User: The target is bS16, a protein of the bacterial small ribosomal subunit, and the binder is an antibody Fv.

Target sequence: MTVIRLTRMGRNKKPFYRIVVTDSRKRRDSGWIESIGYFNPVVEPKVLKIDEERYNYWLSVGAKPSEKVKKLASK

Starting design: VH: EVQLVQSGAEVKKPGSSVKVSCKASGYTSTGYRIHWVRQAPGQSLEWIGYIFPRANKKDYNQKFKNRATLTVDNPTNTAYMELSSLRSEDTAFYYCVNQYGRLYYWGQGTLVTVSS VL: DIQLTQSPSTLSASVGDRVTITCRASESNILPIFLEVTWFQQKPGKAPKLLMYATDNLASGVPSRFSGSGSGTEFTLTISSLQPDDFATYYCQQEFFQKWSFGQGTKVEVK

Backbone model:
């Protein structure tokens, strides 16, 4: 099953996220199919970038966004 | 094992076109992005563009946008890069690179020589 | 587009030396974003080989004498004690919305 989720960048305590399309069964060492955005919640104003065209494409082919991604995309 | 095998070296005249192939074996390439990178002899790596076969999405380095065409034949797991209106400065090794997140698989490279 | 500049372009070193290569990203007019760099090693006549990913993670099979660091726009690759197998050209690379850019490379050669 294809999902759209946040993944943490780097190994540090900085909460920077990629918004990625990936397989839900894949282990954490494999990576992702496509990165479609970034989210930085700890700066003001918060940094959010979503490639809307790619997001909508993946929805159209049945990808399932996480609840957090749905919220971020609906602003 | 994952392997990318590219077509053989080519010698071309200025103004012509070249089409380099890149066949994946040892894995299903579904969901991989396929990038093309070139390197003139003794020079730096230069990104040409990518194609994402699952989505039929492609994008190019602006430098190549009007001359490069990326395509894929999904049944054979073969990607193609075509470069038109060749010039001598297009002489380079051309690499295909399959990518899934942080996983990278490089072809062996194809030397394209453009000379009058 | 993000441009990467490596320094030095060429580095002469001896076996056992500590070697540091710098990669600097430039943004033309965009707010600060989180960047990660990938490092590739390339030997003559061969395709580049993945060395490090996500700035500071070793690729599978890469010796622990290699390390990476950096944040923001400045990144480094360090070889703690240079070995004969390490004479090669090193490239930093970044990806921004599937588009790539490479640094110009750093050739590490025998002194």
């Amino acid at each position: 099953m294809t999902v759209i989720r946040l993944t943490r960048m780097g190994r540090n305590k900085k909460p920077f996220y990629r918004i990625v399309v990936t397989d839900s069964r894949k282990r954490r060492d494999s990576g992702w199919i496509e990165s479609i955005g970034y989210f930085n919640p700890v700066v003001e104003p918060k940094v959010l970038k979503i490639d809307e065209e790619r997001y909508n494409y993946w929805l159209s082919v049945g990808a399932k966004p996480s609840e957090k991604v749905k919220k971020l995309a609906s602003k | 094992e994952v392997q990318l095998v590219q077509s053989g070296a080519e010698v071309k005249k200025p103004g012509s076109s070249v089409k380099v192939s890149c066949k994946a074996s040892g894995y299903t390439s579904t969901g991989y992005r396929i990038h093309w990178v070139r390197q003139a002899p003794g020079q730096s790596l230069e990104w040409i563009g990518y194609i994402f076969p699952r989505a039929n999405k492609k994008d190019y380095n602006q430098k190549f946008k009007n001359r490069a065409t990326l395509t894929v034949d999904n049944p054979t797991n073969t990607a193609y890069m075509e470069l038109s209106s060749l010039r001598s400065e297009d002489t380079a090794f051309y690499y295909c690179v399959n990518q899934y997140g942080r996983l990278y698989y490089w072809g062996q490279g194809t030397l394209v020589t453009v000379s009058s | 587009d993000i441009q990467l500049t490596q320094s030095p372009s060429t580095l002469s070193a001896s076996v056992g030396d500590r070697v540091t290569i710098t990669c600097r990203a430039s943004e033309s007019n965009i707010l600060p974003i989180f960047l990660e760099v990938t490092w590739f090693q390339q030997k003559p006549g061969k395709a580049p080989k993945l060395l490090m990913y996500a700035t500071d993670n070793l690729a599978s099979g890469v010796p622990s004498r290699f390390s990476g660091s950096g944040s923001g726009t400045e990144f480094t690759l360090t070889i703690s004690s240079l070995q004969p197998d390490d004479f090669a050209t090193y490239y930093c690379q970044q990806e921004f919305f599937q588009k790539w850019s490479f640094g110009q490379g750093t050739k590490v050669e025998v002194k």

Where is the site?

Model: It spans the target's strand residues I33 to N40, nearby loops bearing M9 and W32, and a helix bearing R54 and W58. Numbering runs sequentially along each chain, and binder residues are marked heavy or light. All structures and outcomes here are model predictions, not measurements.

User: What does heavy Y100R with light E36W do?

Model: The pair is predicted to bind worse than the starting design. Heavy Y100 lies against target S30 through I33, whereas arginine gives that up and sits near the like-charged K26. Light W36 still touches target M9 but forfeits glutamate's salt bridge to R18 and hydrogen bond to the G10 backbone. Either mutation could be responsible.

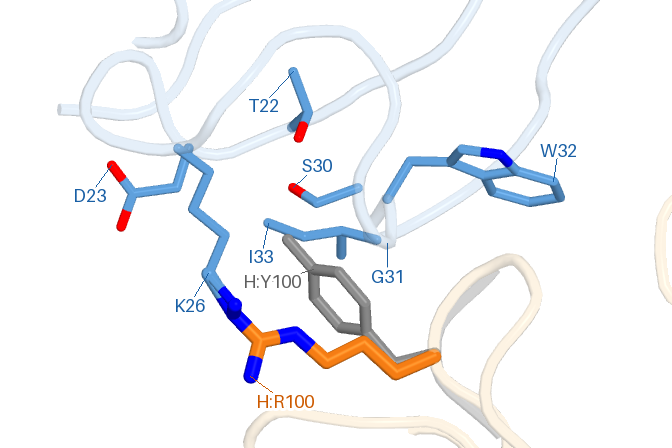
Heavy Y100R near target K26 and S30 to I33, with the old side chain gray, the new one orange and target residues blue. Only one of the repeated predictions is pictured each time, with dashes for its possible hydrogen bonds; the text follows the consensus of the predictions, so the two can differ.

User: And heavy Y100K alone?

Model: It is predicted to bind better and becomes the current lead. Lysine also loses tyrosine's packing and approaches target K26, so its own contacts don't explain the gain. Elsewhere, heavy R33 picks up a hydrogen bond to the target's W32 backbone, which may help.

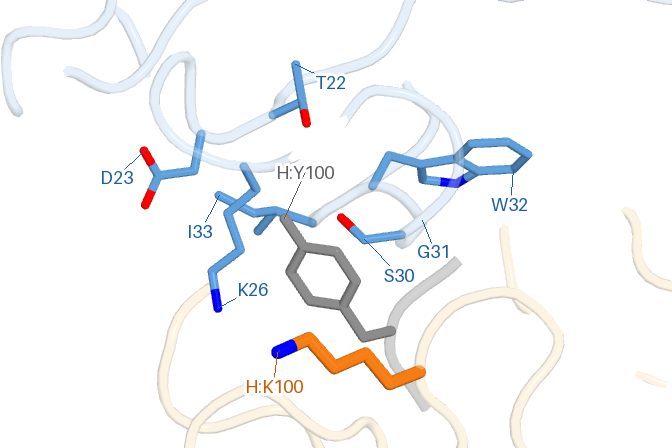
Heavy Y100K beside target K26, S30, G31 and W32.

User: What about heavy R33Q/K57Y with light Q98N?

Model: This is expected to be a stronger binder, and all three mutations carry forward. Heavy Q33 and light N98 shed their predecessors' backbone hydrogen bonds, while replacing heavy K57 removes a positive charge beside target R54. The pose shifts, bringing heavy Y32 onto target I33 and heavy F52 onto E34 and W58. Reduced repulsion and new packing may both contribute.

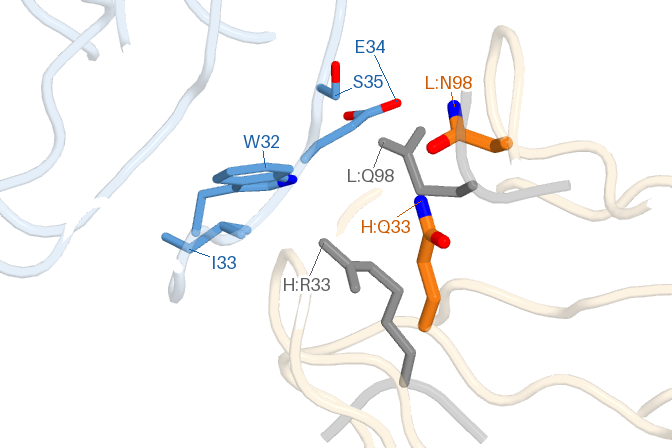
Light Q98N and heavy R33Q along target W32 to S35.

User: How does heavy R102S/L103Y with light L35F fare?

Model: Worse binding is predicted than for the current lead. Heavy R102 hydrogen-bonds to the target backbone at R8, D29 and S30 and rests on W32, which serine merely grazes. Heavy Y103 loses leucine's contact with target S30. Light F35 gains packing on target F16 and N40, apparently too little to compensate.

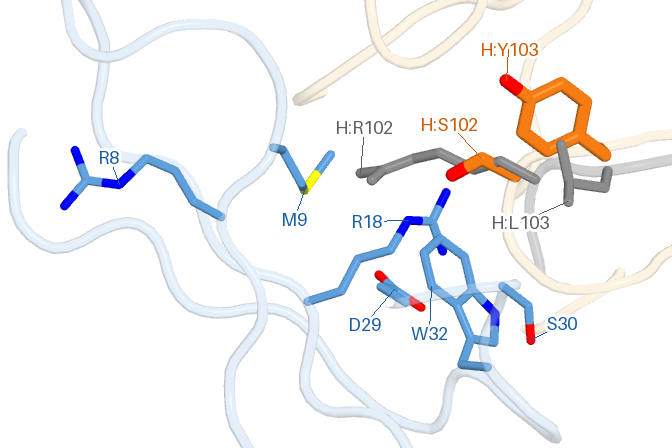
Heavy R102S/L103Y near target R8, D29, S30 and W32.

User: What happens with heavy L103D and light F97Y?

Model: The design is expected to be a much weaker binder. Aspartate at heavy 103 loses touch with target S30. Light Y97 stays against target G37, Y38 and K49, but lacks phenylalanine's D51 contact and backbone hydrogen bond to Y38. This trial cannot separate the two effects.

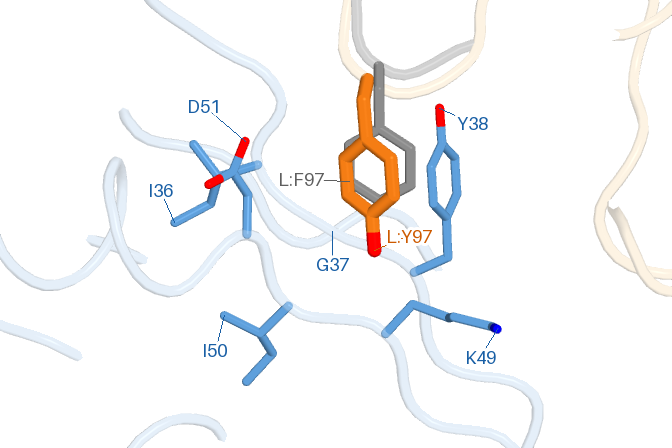
Light F97Y among target G37, Y38, K49 and D51.

User: What does light L31F change?

Model: Predicted binding stays about the same, so the current lead stands. Leucine packs against target V47, while the larger ring only brushes it, suggesting that this contact matters little.

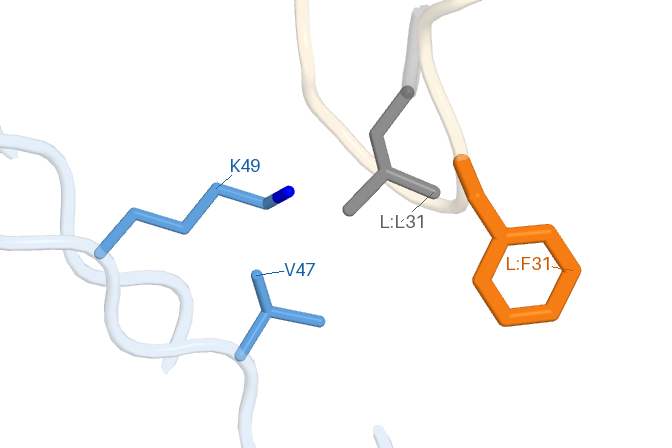
Light L31F near target V47 and K49.

User: And light F97S?

Model: It is predicted to bind far worse. Phenylalanine spreads across target G37, Y38, K49 and D51, whereas serine retains just a faint touch on Y38, without the backbone hydrogen bond. A small polar side chain probably cannot cover this patch.

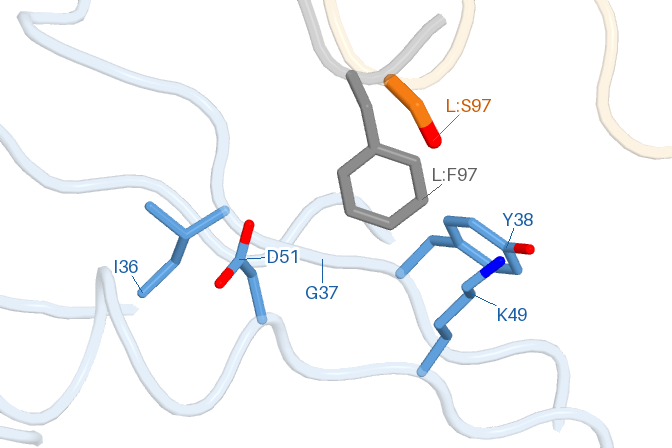
Light F97S facing target G37, Y38, K49 and D51.

User: What about light E36L?

Model: A much weaker binder is expected. Leucine keeps the contact with target M9 and adds F16, but cannot form the salt bridge to R18. Heavy R102 and light Y53 also lose interactions with target S30. Since tryptophan here breaks the same bridge, the negative charge is probably worth more than extra hydrophobic contact.

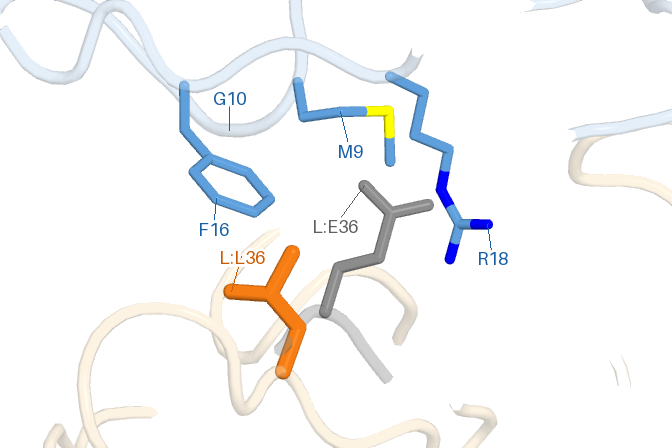
Light E36L beside target M9, F16 and R18.

User: How does light F97Y do by itself?

Model: It is predicted to bind much worse. Tyrosine reaches target Y38, K49 and D51 but loses G37 and the backbone hydrogen bond to Y38. The added hydroxyl may keep the ring from seating well. This mutation alone could account for the earlier result with heavy L103D.

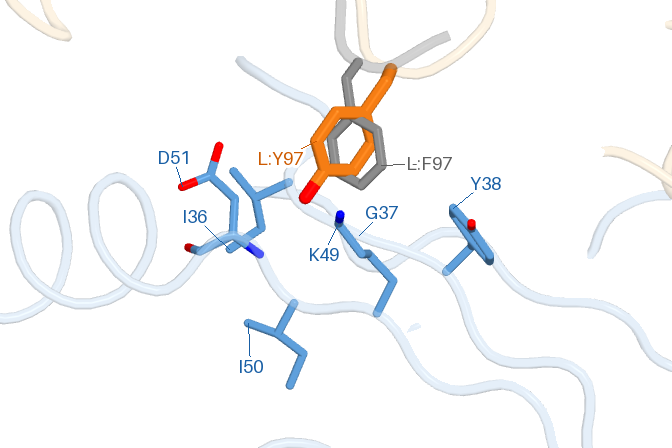
Light F97Y against target Y38, K49 and D51.

User: What comes of heavy F52L with light F97L/N98D?

Model: The combination is predicted to bind about as well as the current lead and is not kept. Heavy L52 holds target E34 but releases I33 and W58. Light L97 retains only the packing on target G37 and Y38, while light D98 adds hydrogen bonds to target W32 and the S35 backbone. Those bonds may offset the losses, or nonpolar leucine may be an adequate substitute.

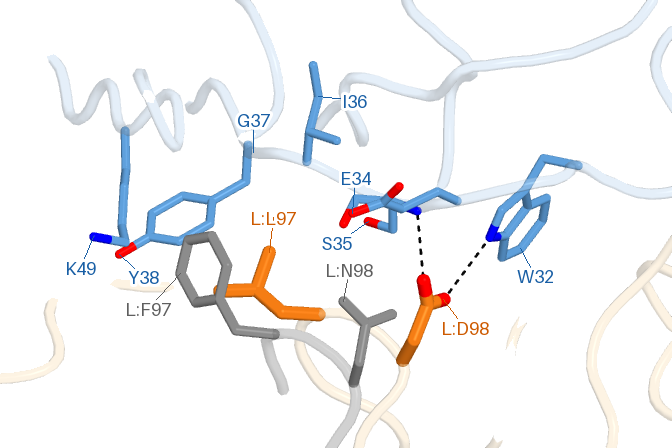
Light F97L/N98D near target W32, S35, G37 and Y38.

User: And heavy F52L/R102Y?

Model: Binding is predicted to be better, making this the current lead. Heavy L52 packs on target I33 and E34, giving up W58. Heavy Y102 loses arginine's hydrogen bonds but, unlike serine, stays against target W32, and it removes a positive charge near R18. Heavy Q33 also gains a hydrogen bond to the target's I33 backbone. Aromatic packing without repulsion is a plausible benefit, though neither mutation is isolated.

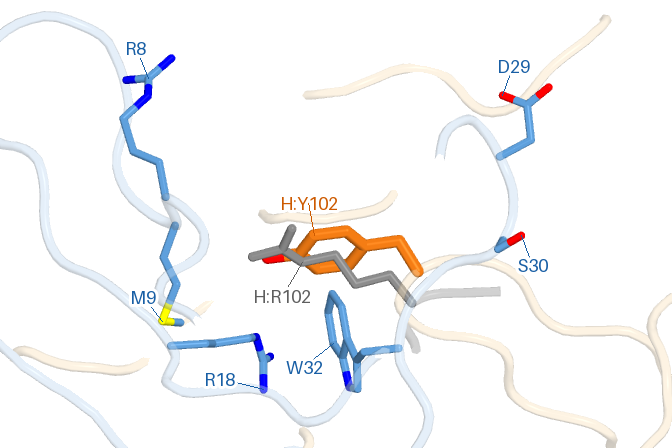
Heavy R102Y near target R18, S30 and W32.

User: What does heavy Q33Y/Y57L do?

Model: It is expected to be a far weaker binder. Heavy Y33 trades the hydrogen bond to the target's I33 backbone for packing on E34, and heavy L52 loses I33 too. At heavy 57, both side chains touch target R54, so the looser hold on target I33 is the likelier cause.

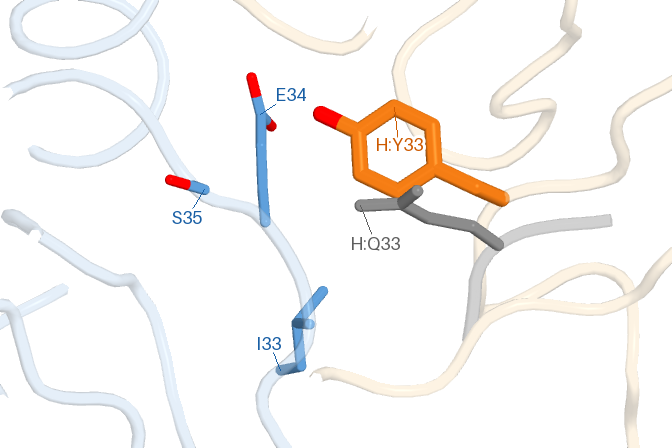
Heavy Q33Y beside target I33, E34 and S35.

User: How about heavy K100R with light I33K?

Model: Little change in binding is predicted, and the current lead stays. Either basic residue at heavy 100 only skims target G31 and W32. Light K33 exchanges isoleucine's packing on target V47 for glancing contacts with F16, N40 and V43, at little apparent cost.

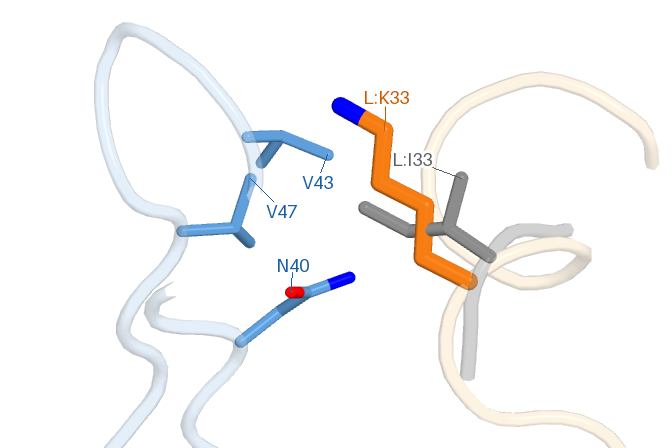
Light I33K near target N40, V43 and V47.

User: And light L31F/F96W?

Model: This is expected to be neither a stronger nor a weaker binder, so it is not adopted. Light 31 meets target K49 and light 96 meets target Y38 both before and after. The larger side chains find no new partners.

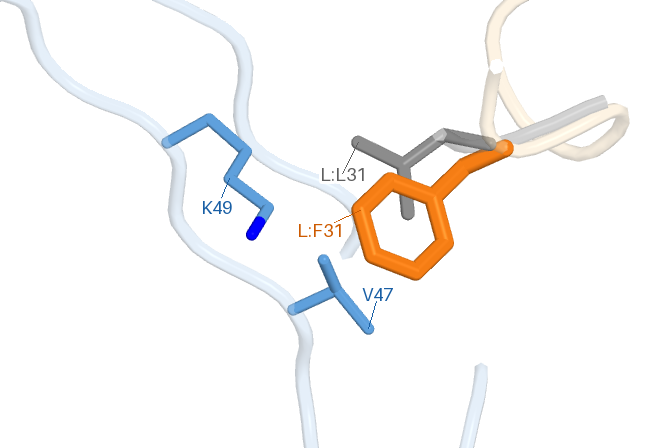
Light L31F alongside target V47 and K49.

User: What if light F96W comes with heavy G31Y?

Model: The design is predicted to bind much like the current lead, which stays. Heavy Y31 packs on target I33, which glycine hardly reaches, and light W96 keeps the contact with target Y38. The added packing brings no evident benefit.

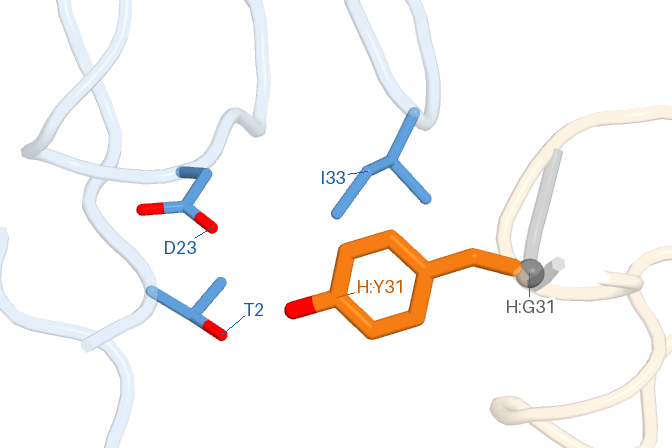
Heavy G31Y near target T2, D23 and I33.

User: What about heavy L52K with light I33V?

Model: Far worse binding is predicted. Heavy K52 forms a salt bridge with target E34 but leaves target I33, and heavy Q33 loses its hydrogen bond there. Light V33 slips off target V47. Because lysine at light 33 loses that contact with little apparent effect, heavy L52K is the likelier cause.

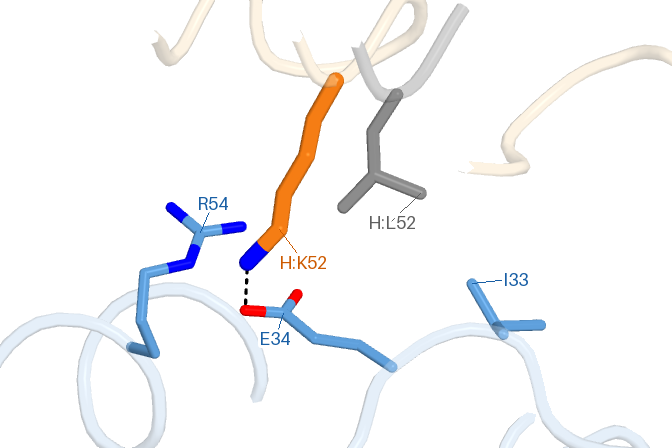
Heavy L52K near target I33, E34 and R54.

User: Which design is best overall?

Model: The one carrying heavy R33Q/F52L/K57Y/Y100K/R102Y and light Q98N. It is predicted to bind far better than the start, with a confidently modelled interface.

Final design: VH: EVQLVQSGAEVKKPGSSVKVSCKASGYTSTGYQIHWVRQAPGQSLEWIGYILPRANYKDYNQKFKNRATLTVDNPTNTAYMELSSLRSEDTAFYYCVNQKGYLYYWGQGTLVTVSS VL: DIQLTQSPSTLSASVGDRVTITCRASESNILPIFLEVTWFQQKPGKAPKLLMYATDNLASGVPSRFSGSGSGTEFTLTISSLQPDDFATYYCQQEFFNKWSFGQGTKVEVK

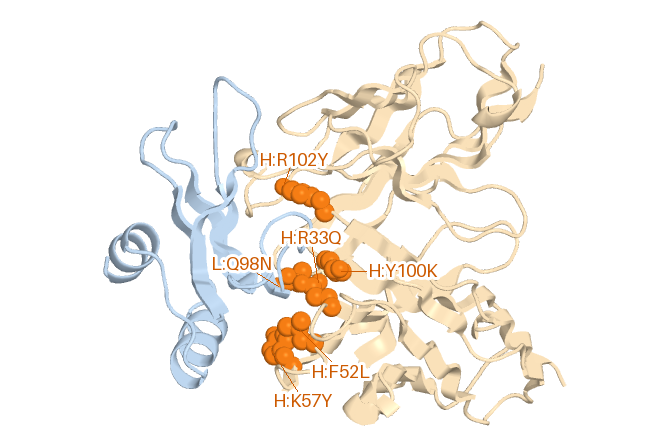
The whole final complex, with the target pale blue, the binder pale orange and side chains that differ from the start as orange spheres.

User: So what does this target want from a binder?

Model: The predictions most clearly favor phenylalanine at light 97, covering the target's strand around Y38, and glutamate at light 36, paired with target R18. Light E95 also pairs with R18, and light D56 with target R11, though neither is varied.

On the heavy chain, they favor leucine at 52 and glutamine at 33 to hold target I33, and tyrosine at 102 against target W32, although that evidence comes from combined mutations. Lysine beats tyrosine at heavy 100 for unclear reasons. Extra bulk at light 31, light 96 or heavy 31 appears to add little.

The predictions argue against serine or tyrosine at light 97, removing the charge at light 36, and probably against giving up the hold on target I33, even for a salt bridge to E34.